# Editing a nanobody against a NADAR domain-containing protein

A helix-borne tyrosine, flanked by arginines and threonines, marks the binding site on this NADAR domain-containing protein from Gammaproteobacteria. Beside it lies a strand-and-loop segment with both hydrophobic and acidic side chains. The binder is a 126-residue nanobody. All structures and binding outcomes here are computed, not measured.

Target sequence: MPLFPPDNDTAMYFSMDDPNQLVSRLANFPFLLDDEVWQSVEHYYQANKFIKPNYQTKIRLAVTSERARKLGQTWLQRKRPDFKQVRATLMTRAVYTQCRTHAELAERLLATGEQDLVESSQYDYFWGCGRDRRGHNQFGQVLMNVRAKLNSERSEAV

Starting nanobody: QVQLVESGGGLVQPGGSLRLSCAASGSIASFRITGWYRQAPGKQRELVAHIIGNVITKYADSVKGRFTISRDNAKNTVYLQMNSLKPEDTAVYYCNERRETLRPSDPFGFDVYDSWGQGTQVTVSS

Modelled complex:
């Protein structure tokens, strides 16, 4: 990874926290996953940080995505020991399932064609590109992986 | 294994109403994705409406505004209220329960199992 990556003027920059852009972690597009209904990707992601079912349920039933996020930031509950290894998979499952459930979201994502998708968070170096664009952009990668899967499914249907 | 039993079909005049019921019994612990499909003579079976977890509903364009799907968890029953019926609604209506199980190592892999009822005839005729 270069220290100073070049400008990418063909990339689409977006915010994973803006419910009006592409596919947001916070947007209230409910979906069924793991035998439960989840109000948003964020509810699913935050609940799956933790081991105890009662705390997972508290997060699942949070009134808003923002509340679910706050509950997921606690120091007082034991997190699953493998969370860092599985978090990208968990995010991918949730985003894909949400897009399968809501055609509007699938169409937003497919409309980006083959553009690189870059999550523009200044402070999130795992999910976003960070202030200096040295972040791993894993949410952008999740969206591009889900986009590729959706394209494959549509080509097979034709 | 789940058993699905439809009821409420029949003969009705255009503009009339019917309420279909789908009662579930057997070994399934919960309904996750439940819906109604219909098949007119010489046509393929098509989705009419489905309900996911009592929260998410989806309707075919041809029935939006006229049909309402709902679920009574206490009775393990899904209903289809059909209003303003038209001759083109004539079909055998089938209840379906779909179970999707995510494969542990593949974020895109689902195993899908469908259970179907025997169908109930709806005839809309002058």
């Amino acid at each position: 990874m270069p220290l100073f990556p070049p400008d990418n003027d063909t990339a689409m920059y977006f915010s994973m926290d803006d419910p009006n852009q592409l596919v947001s972690r916070l947007a209230n597009f409910p979906f069924l996953l793991d035998d439960e209904v989840w109000q948003s990707v964020e509810h699913y992601y935050q609940a799956n940080k933790f081991i105890k079912p009662n705390y997972q349920t508290k997060i699942r039933l949070a009134v808003t995505s923002e509340r679910a996020r706050k509950l997921g930031q606690t120091w007082l509950q034991r997190k699953r020991p493998d969370f860092k290894q599985v978090r990208a998979t968990l995010m991918t499952r949730a985003v894909y399932t949400q897009c399968r459930t809501h055609a509007e979201l699938a169409e937003r994502l497919l409309a980006t064609g083959e553009q690189d998708l870059v999550e523009s968070s200044q402070y999130d170096y795992f999910w976003g590109c960070g202030r200096d664009r040295r972040g791993h952009n894993q949410f952008g990668q999740v969206l591009m992986n889900v986009r590729a899967k959706l394209n494959s499914e549509r080509s097979e249907a034709v | 294994q789940v058993q699905l039993v439809e009821s409420g079909g029949g003969l009705v005049q255009p503009g009339g109403s019917l309420r279909l019921s789908c009662a579930a019994s057997g070994s399934i612990a919960s309904f996750r994705i439940t819906g109604w499909y219909r098949q007119a003579p010489g046509k393929q079976r098509e989705l009419v409406a489905h309900i996911i977890g009592n929260v998410i509903t989806k309707y075919a364009d041809s029935v939006k505004g006229r049909f309402t799907i709902s679920r009574d968890n206490a009775k393990n029953t899904v209903y289809l209220q059909m209003n303003s019926l038209k001759p083109e609604d004539t079909a055998v209506y089938y209840c379906n329960e779909r179970r999707e199980t995510l494969r542990p190592s593949d974020p895109f892999g689902f195993d899908v199992y469908d259970s179907w009822g025997q169908g109930t005839q709806v005839t809309v005729s002058s």

Numbering is sequential along each chain and follows no antibody scheme. In the starting model, the binder's CDR3 lies against the target helix carrying Tyr96, CDR2 covers target Pro30 to Leu32, and CDR1 reaches target Asp35. Each candidate is made from, and compared with, the best design so far, called the working design.

## P107W

Next to the working design, the P107W variant is predicted to bind the target less well. Binder Pro107, in CDR3, rests against target Thr89, Thr92 and Arg93. With tryptophan the model finds no reliable binding arrangement, so the cause is uncertain. The edit is dropped.

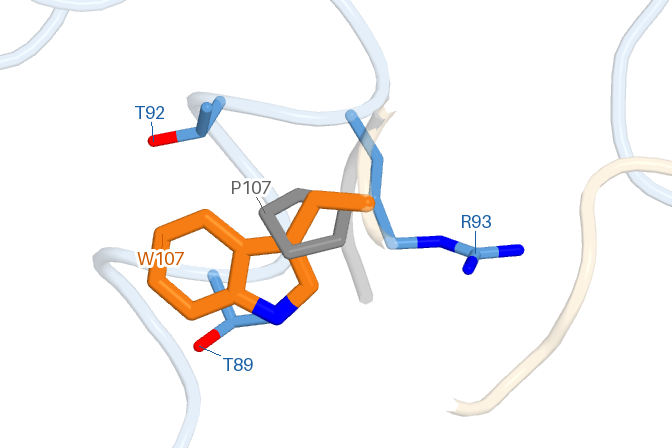
P107W near target Thr89, Thr92 and Arg93, with the old side chain gray, the new one orange and target residues blue. Here and below, any dashes link polar atoms that lie close in one sampled model; some don't hold up in repeat predictions, and the text doesn't count them.

## F31K/F110R

All told, the F31K/F110R variant is predicted to bind more strongly. In CDR1, Phe31 has no consistent target contact, whereas Lys31 forms a salt bridge with target Glu36. In CDR3, Phe110 lies against target Tyr96 and Arg100; Arg110 keeps the tyrosine contact but brings its positive charge near Arg100. Neither edit can be credited alone, and both enter the working design.

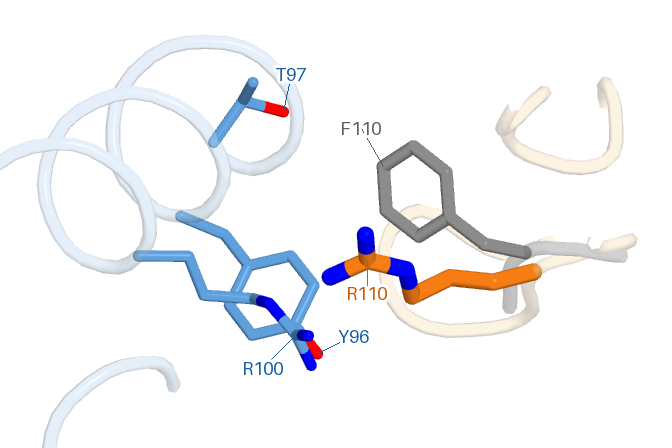
F110R with target Tyr96, Thr97 and Arg100.

## R99L

Upon R99L, the complex is expected to form less readily. Binder Arg99, in CDR3, only grazes target Asp35, and leucine makes no lasting contact. Losing a positive charge near this acidic loop may explain the decline. Arg99 stays.

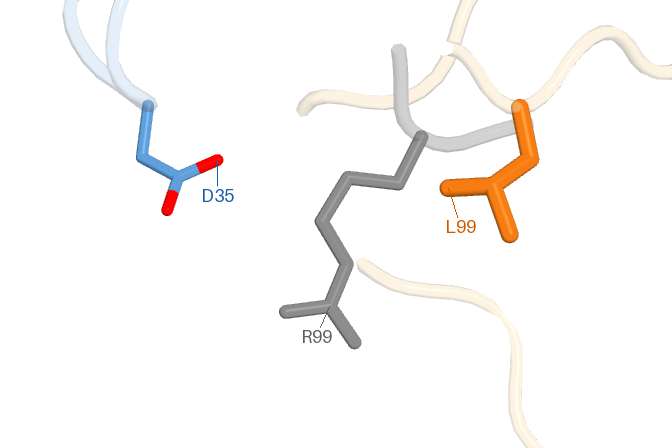
R99L with target Asp35.

## F108P

For the binder carrying F108P, predicted association is strongly disfavored. Phe108, in CDR3, nestles among target Thr92, Tyr96, Asn145, Val146 and Lys149, and the proline variant cannot be placed with confidence. Proline probably fails to fill the space occupied by the aromatic ring. The edit is discarded.

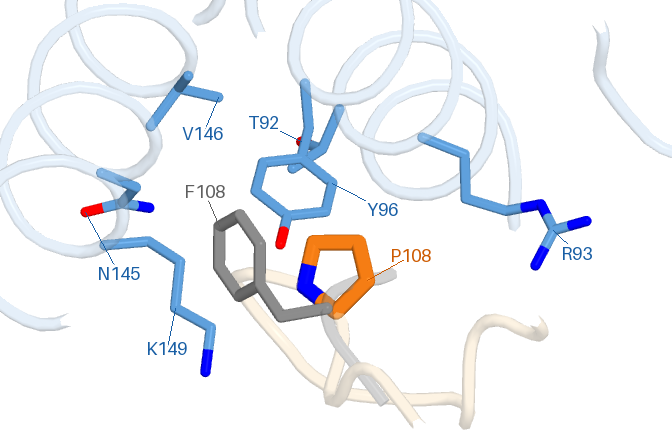
F108P among target Thr92, Arg93, Tyr96, Asn145, Val146 and Lys149.

## L102D

In the L102D variant, the modelled interaction is roughly preserved. In CDR3, Leu102 touches target Leu33 and Arg93. Aspartate forms a salt bridge with Arg93 but loses Leu33 and approaches the like-charged target Asp34, while binder Lys31 loses its bridge to Glu36. Gains and losses plausibly cancel, and Leu102 is retained.

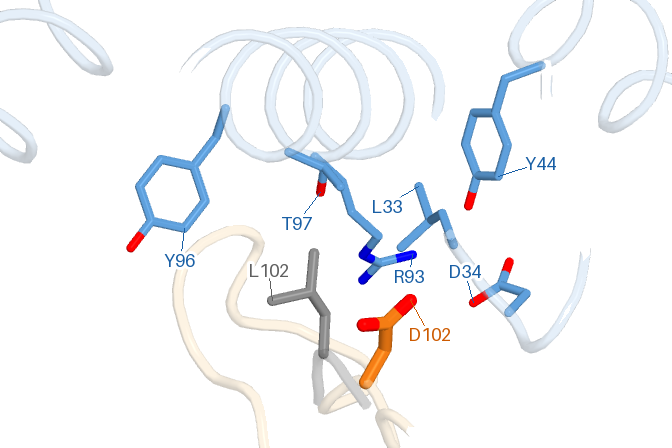
L102D with target Leu33, Asp34, Tyr44, Arg93, Tyr96 and Thr97.

## F108G

Compared with the working design, the F108G variant is predicted to bind far worse. Glycine removes the ring that contacts target Tyr96 and its neighbors, and again no dependable complex emerges. Both a rigid and a flexible replacement fare badly, which points to the missing side chain as the cause. Phe108 stays.

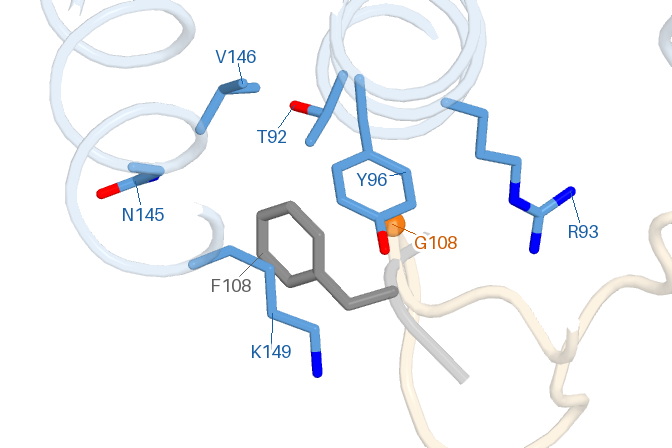
F108G among target Thr92, Arg93, Tyr96, Asn145, Val146 and Lys149.

## T101R

Overall, the T101R variant binds more strongly in the prediction. Neither threonine nor arginine at this CDR3 position holds a target contact, so direct interactions do not explain the gain. Elsewhere, binder Ile52 moves from target Leu32 to Pro30 and Phe31, and binder Arg32 meets Leu32. T101R joins the working design.

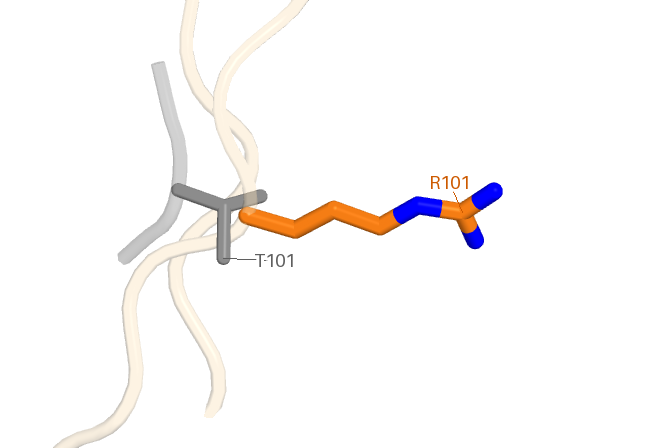
T101R, with no target residue close enough to be drawn.

## R110K

With R110K, the complex is predicted to form less readily. In the current model, binder Arg110 lies on target Tyr96 and hydrogen-bonds to Thr97, despite the nearby target Arg100. Lysine loses both contacts and keeps the unfavorable charge pairing. Arginine's flat, hydrogen-bonding guanidinium group therefore seems more useful than charge alone, and it is kept.

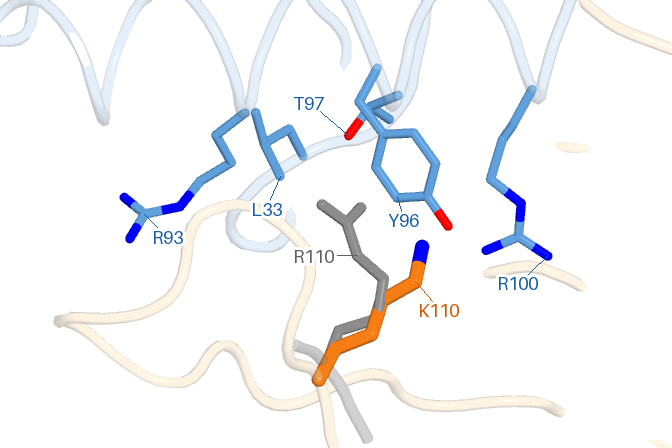
R110K with target Leu33, Arg93, Tyr96, Thr97 and Arg100.

## R110M

For the R110M binder, computed association is disfavored relative to the working design. Methionine removes the charge conflict and leans on target Arg100, but gives up Tyr96 and Thr97, and the nanobody shifts position. As with lysine, the lost contacts appear to be the cost. Arg110 remains.

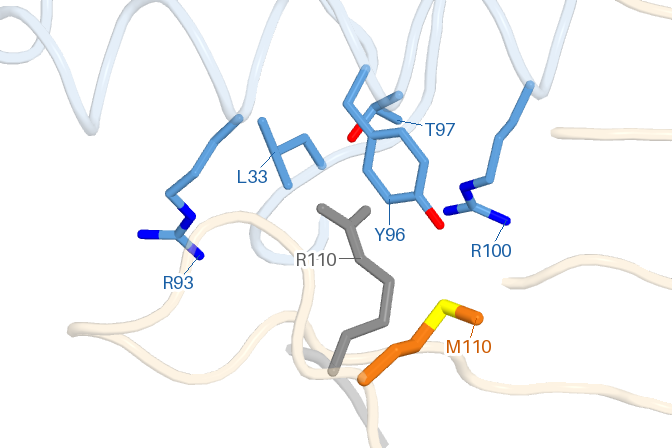
R110M with target Leu33, Arg93, Tyr96, Thr97 and Arg100.

## K31R/I52D

In the K31R/I52D variant, the predicted interaction is greatly weakened. Binder Lys31, by now near the like-charged target Arg60, becomes an arginine that touches Asp35 and forms a salt bridge with Glu36. In CDR2, Ile52 covers target Pro30, Phe31 and Thr101, whereas aspartate touches only Leu32. A carboxylate on this largely nonpolar patch is the likelier liability, although the edits are not separated. Neither is kept.

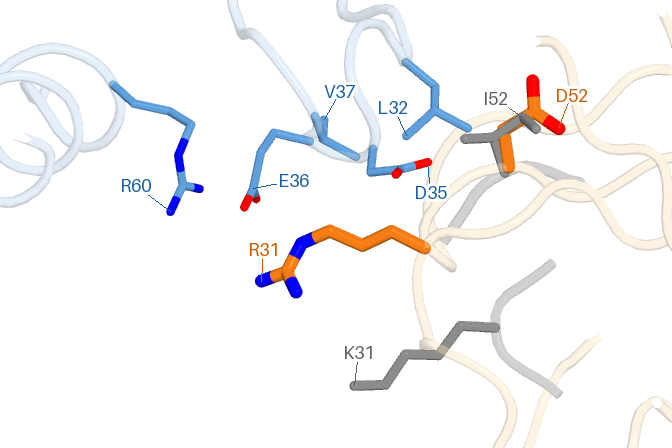
I52D and K31R with target Leu32, Asp35, Glu36, Val37 and Arg60, the old binder overlaid on the new pose.

## R32S/R98G

Relative to the working design, the R32S/R98G variant is expected to bind far worse. Binder Arg32, in CDR1, contacts target Leu32 and Asp35, and Arg98, in CDR3, also rests on Leu32. With both long, charged side chains gone, the model gives no trustworthy placement. The pair, whose separate effects are unresolved here, is rejected.

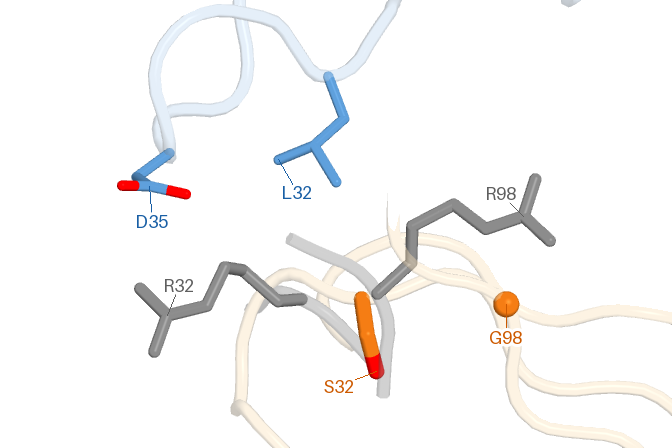
R32S and R98G with target Leu32 and Asp35.

## R98L

On balance, the R98L variant is predicted to bind much more weakly. Leucine still touches target Leu32, so that contact alone is insufficient. Binder Arg32 gains a salt bridge with target Asp35, but binder Glu100 loses its bridge to target Arg100, and Leu102 leaves target Leu33. Arg98 may help organize CDR3, and it is retained.

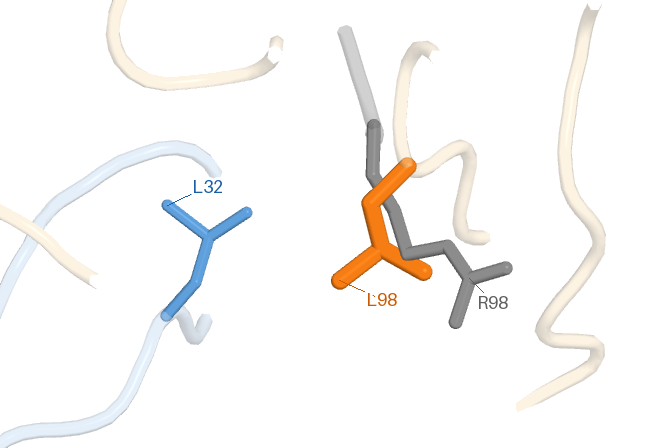
R98L with target Leu32.

## R32S/N54G

Upon R32S/N54G, the modelled complex forms about as readily. Ser32 loses target Asp35 and only brushes Leu32, while binder Lys31 moves against Asp35. CDR2 position 54 has no stable contact before or after. Unless N54G compensates, this suggests that R98G drives the decline in R32S/R98G. The working design is unchanged.

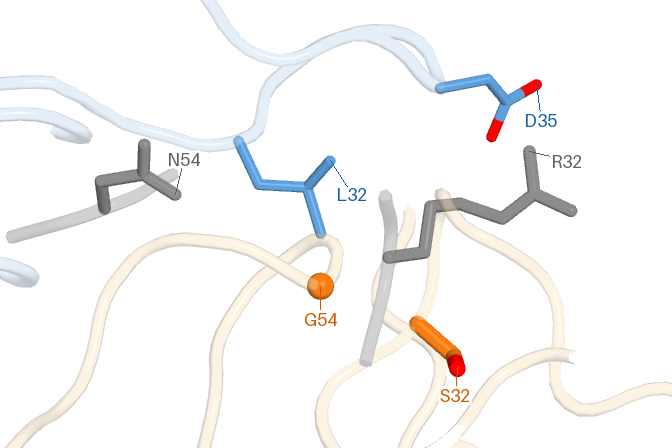
R32S and N54G with target Leu32 and Asp35.

## I52M/P107V

For the binder carrying I52M/P107V, predicted association is disfavored. Met52 keeps target Pro30 but trades Phe31 and Thr101 for Leu32 and Val37. Val107 keeps the proline's contacts with target Thr89 and Thr92 and adds Arg93. Altered CDR2 packing could be responsible, but neither edit is isolated, and both are dropped.

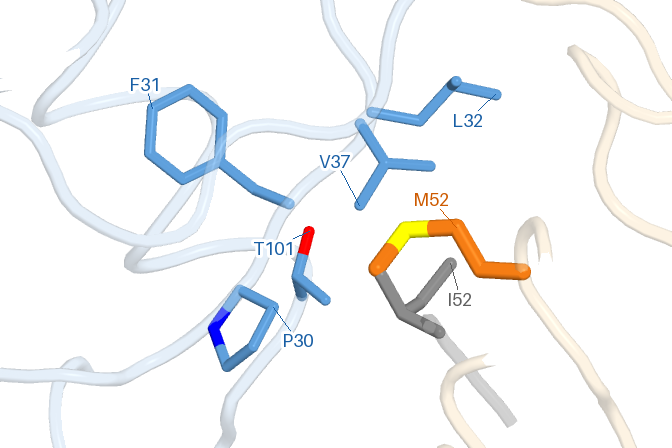
I52M with target Pro30, Phe31, Leu32, Val37 and Thr101.

## P107W with F31K/T101R/F110R

In this P107W variant, the predicted interaction is strengthened. The nanobody shifts, and tryptophan lies against target Asn145 instead of the proline's partners, Thr89 and Thr92. Binder Lys31 leaves target Arg60 and hydrogen-bonds to the Asp35 backbone, Arg32 forms a salt bridge with Asp35, and His50 meets target Thr101. Binder Glu100 and Leu102 lose their contacts with target Arg100 and Leu33. The same edit lowers predicted binding in the starting design, so its benefit apparently depends on the intervening edits and the new orientation. It is carried forward.

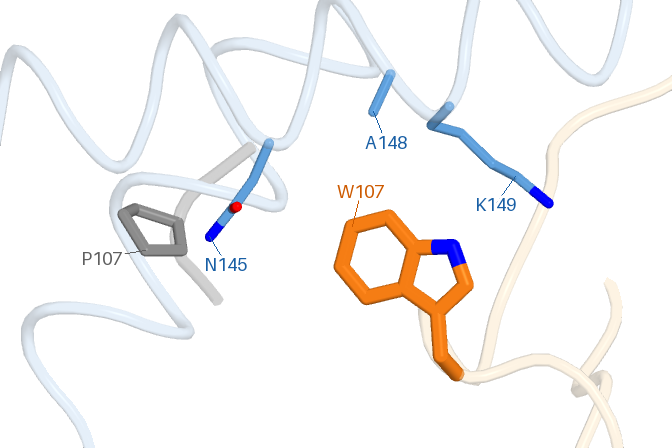
P107W with target Asn145, Ala148 and Lys149, the old binder overlaid on the new pose.

## L102F

Next to the working design, the L102F variant is predicted to bind about equally well. Leu102 now has no regular target contact, while phenylalanine reaches target Leu33, Arg93 and Tyr96. The nanobody shifts again: binder Arg99 gains a salt bridge with target Asp35, but Arg32 loses its own and Lys31 returns toward Arg60. These rearrangements may offset the added packing, and the edit is not adopted.

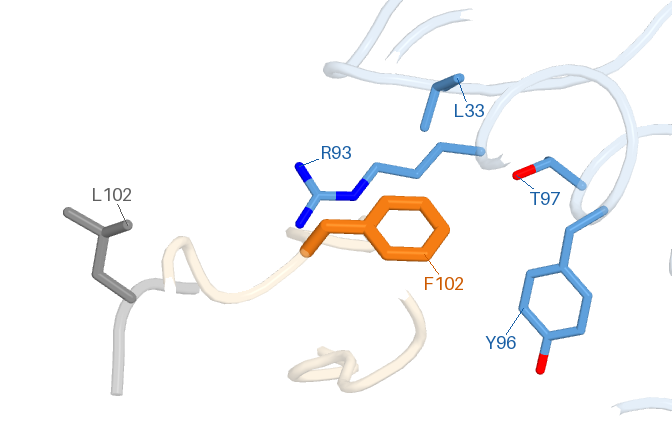
L102F with target Leu33, Arg93, Tyr96 and Thr97, the old binder overlaid on the new pose.

## The resulting design

The best design carries F31K/T101R/P107W/F110R. It is predicted to bind far better than the starting nanobody, with moderate confidence in the modelled interface.

Final sequence: QVQLVESGGGLVQPGGSLRLSCAASGSIASKRITGWYRQAPGKQRELVAHIIGNVITKYADSVKGRFTISRDNAKNTVYLQMNSLKPEDTAVYYCNERRERLRPSDWFGRDVYDSWGQGTQVTVSS

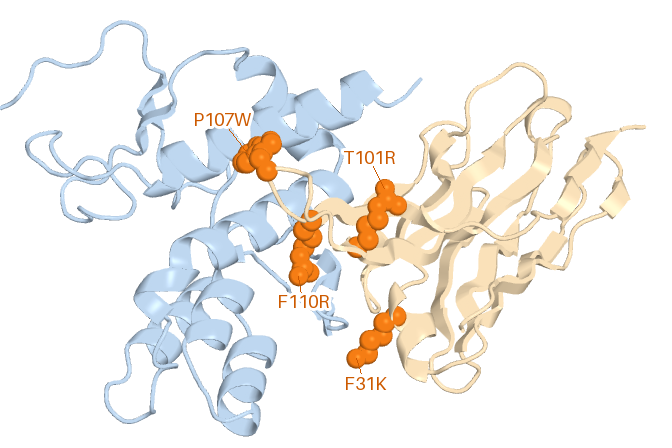
The final complex, with the target pale blue, the binder pale orange and side chains that differ from the start as orange spheres.

## What the target asks of a binder

On the target's helices, the predictions favor an aromatic ring at binder position 108, set against Thr92, Tyr96 and Lys149. In the final model, binder Val112 also contacts Tyr96 and Arg100, and Asp106 pairs with Lys149. Tryptophan at 107 is favored only in the edited background. Arginine is preferred to lysine or methionine at 110, although it ends up against target Arg93, so its earlier hydrogen bond is an incomplete explanation.

Along the strand-and-loop segment, the models favor hydrophobic isoleucine at binder position 52, over target Pro30 and Phe31, and positive charge facing Asp35 and Glu36, supplied by Lys31 and the apparently replaceable Arg32. Arginine is also favored at 98, where it finally hydrogen-bonds to the target's Arg100 backbone, and at 99 and 101 despite little direct contact. Position 102 tolerates both aspartate and phenylalanine.

The predictions argue most strongly against removing the ring at 108 or the arginine at 98 and, less certainly, against placing an acid at 52.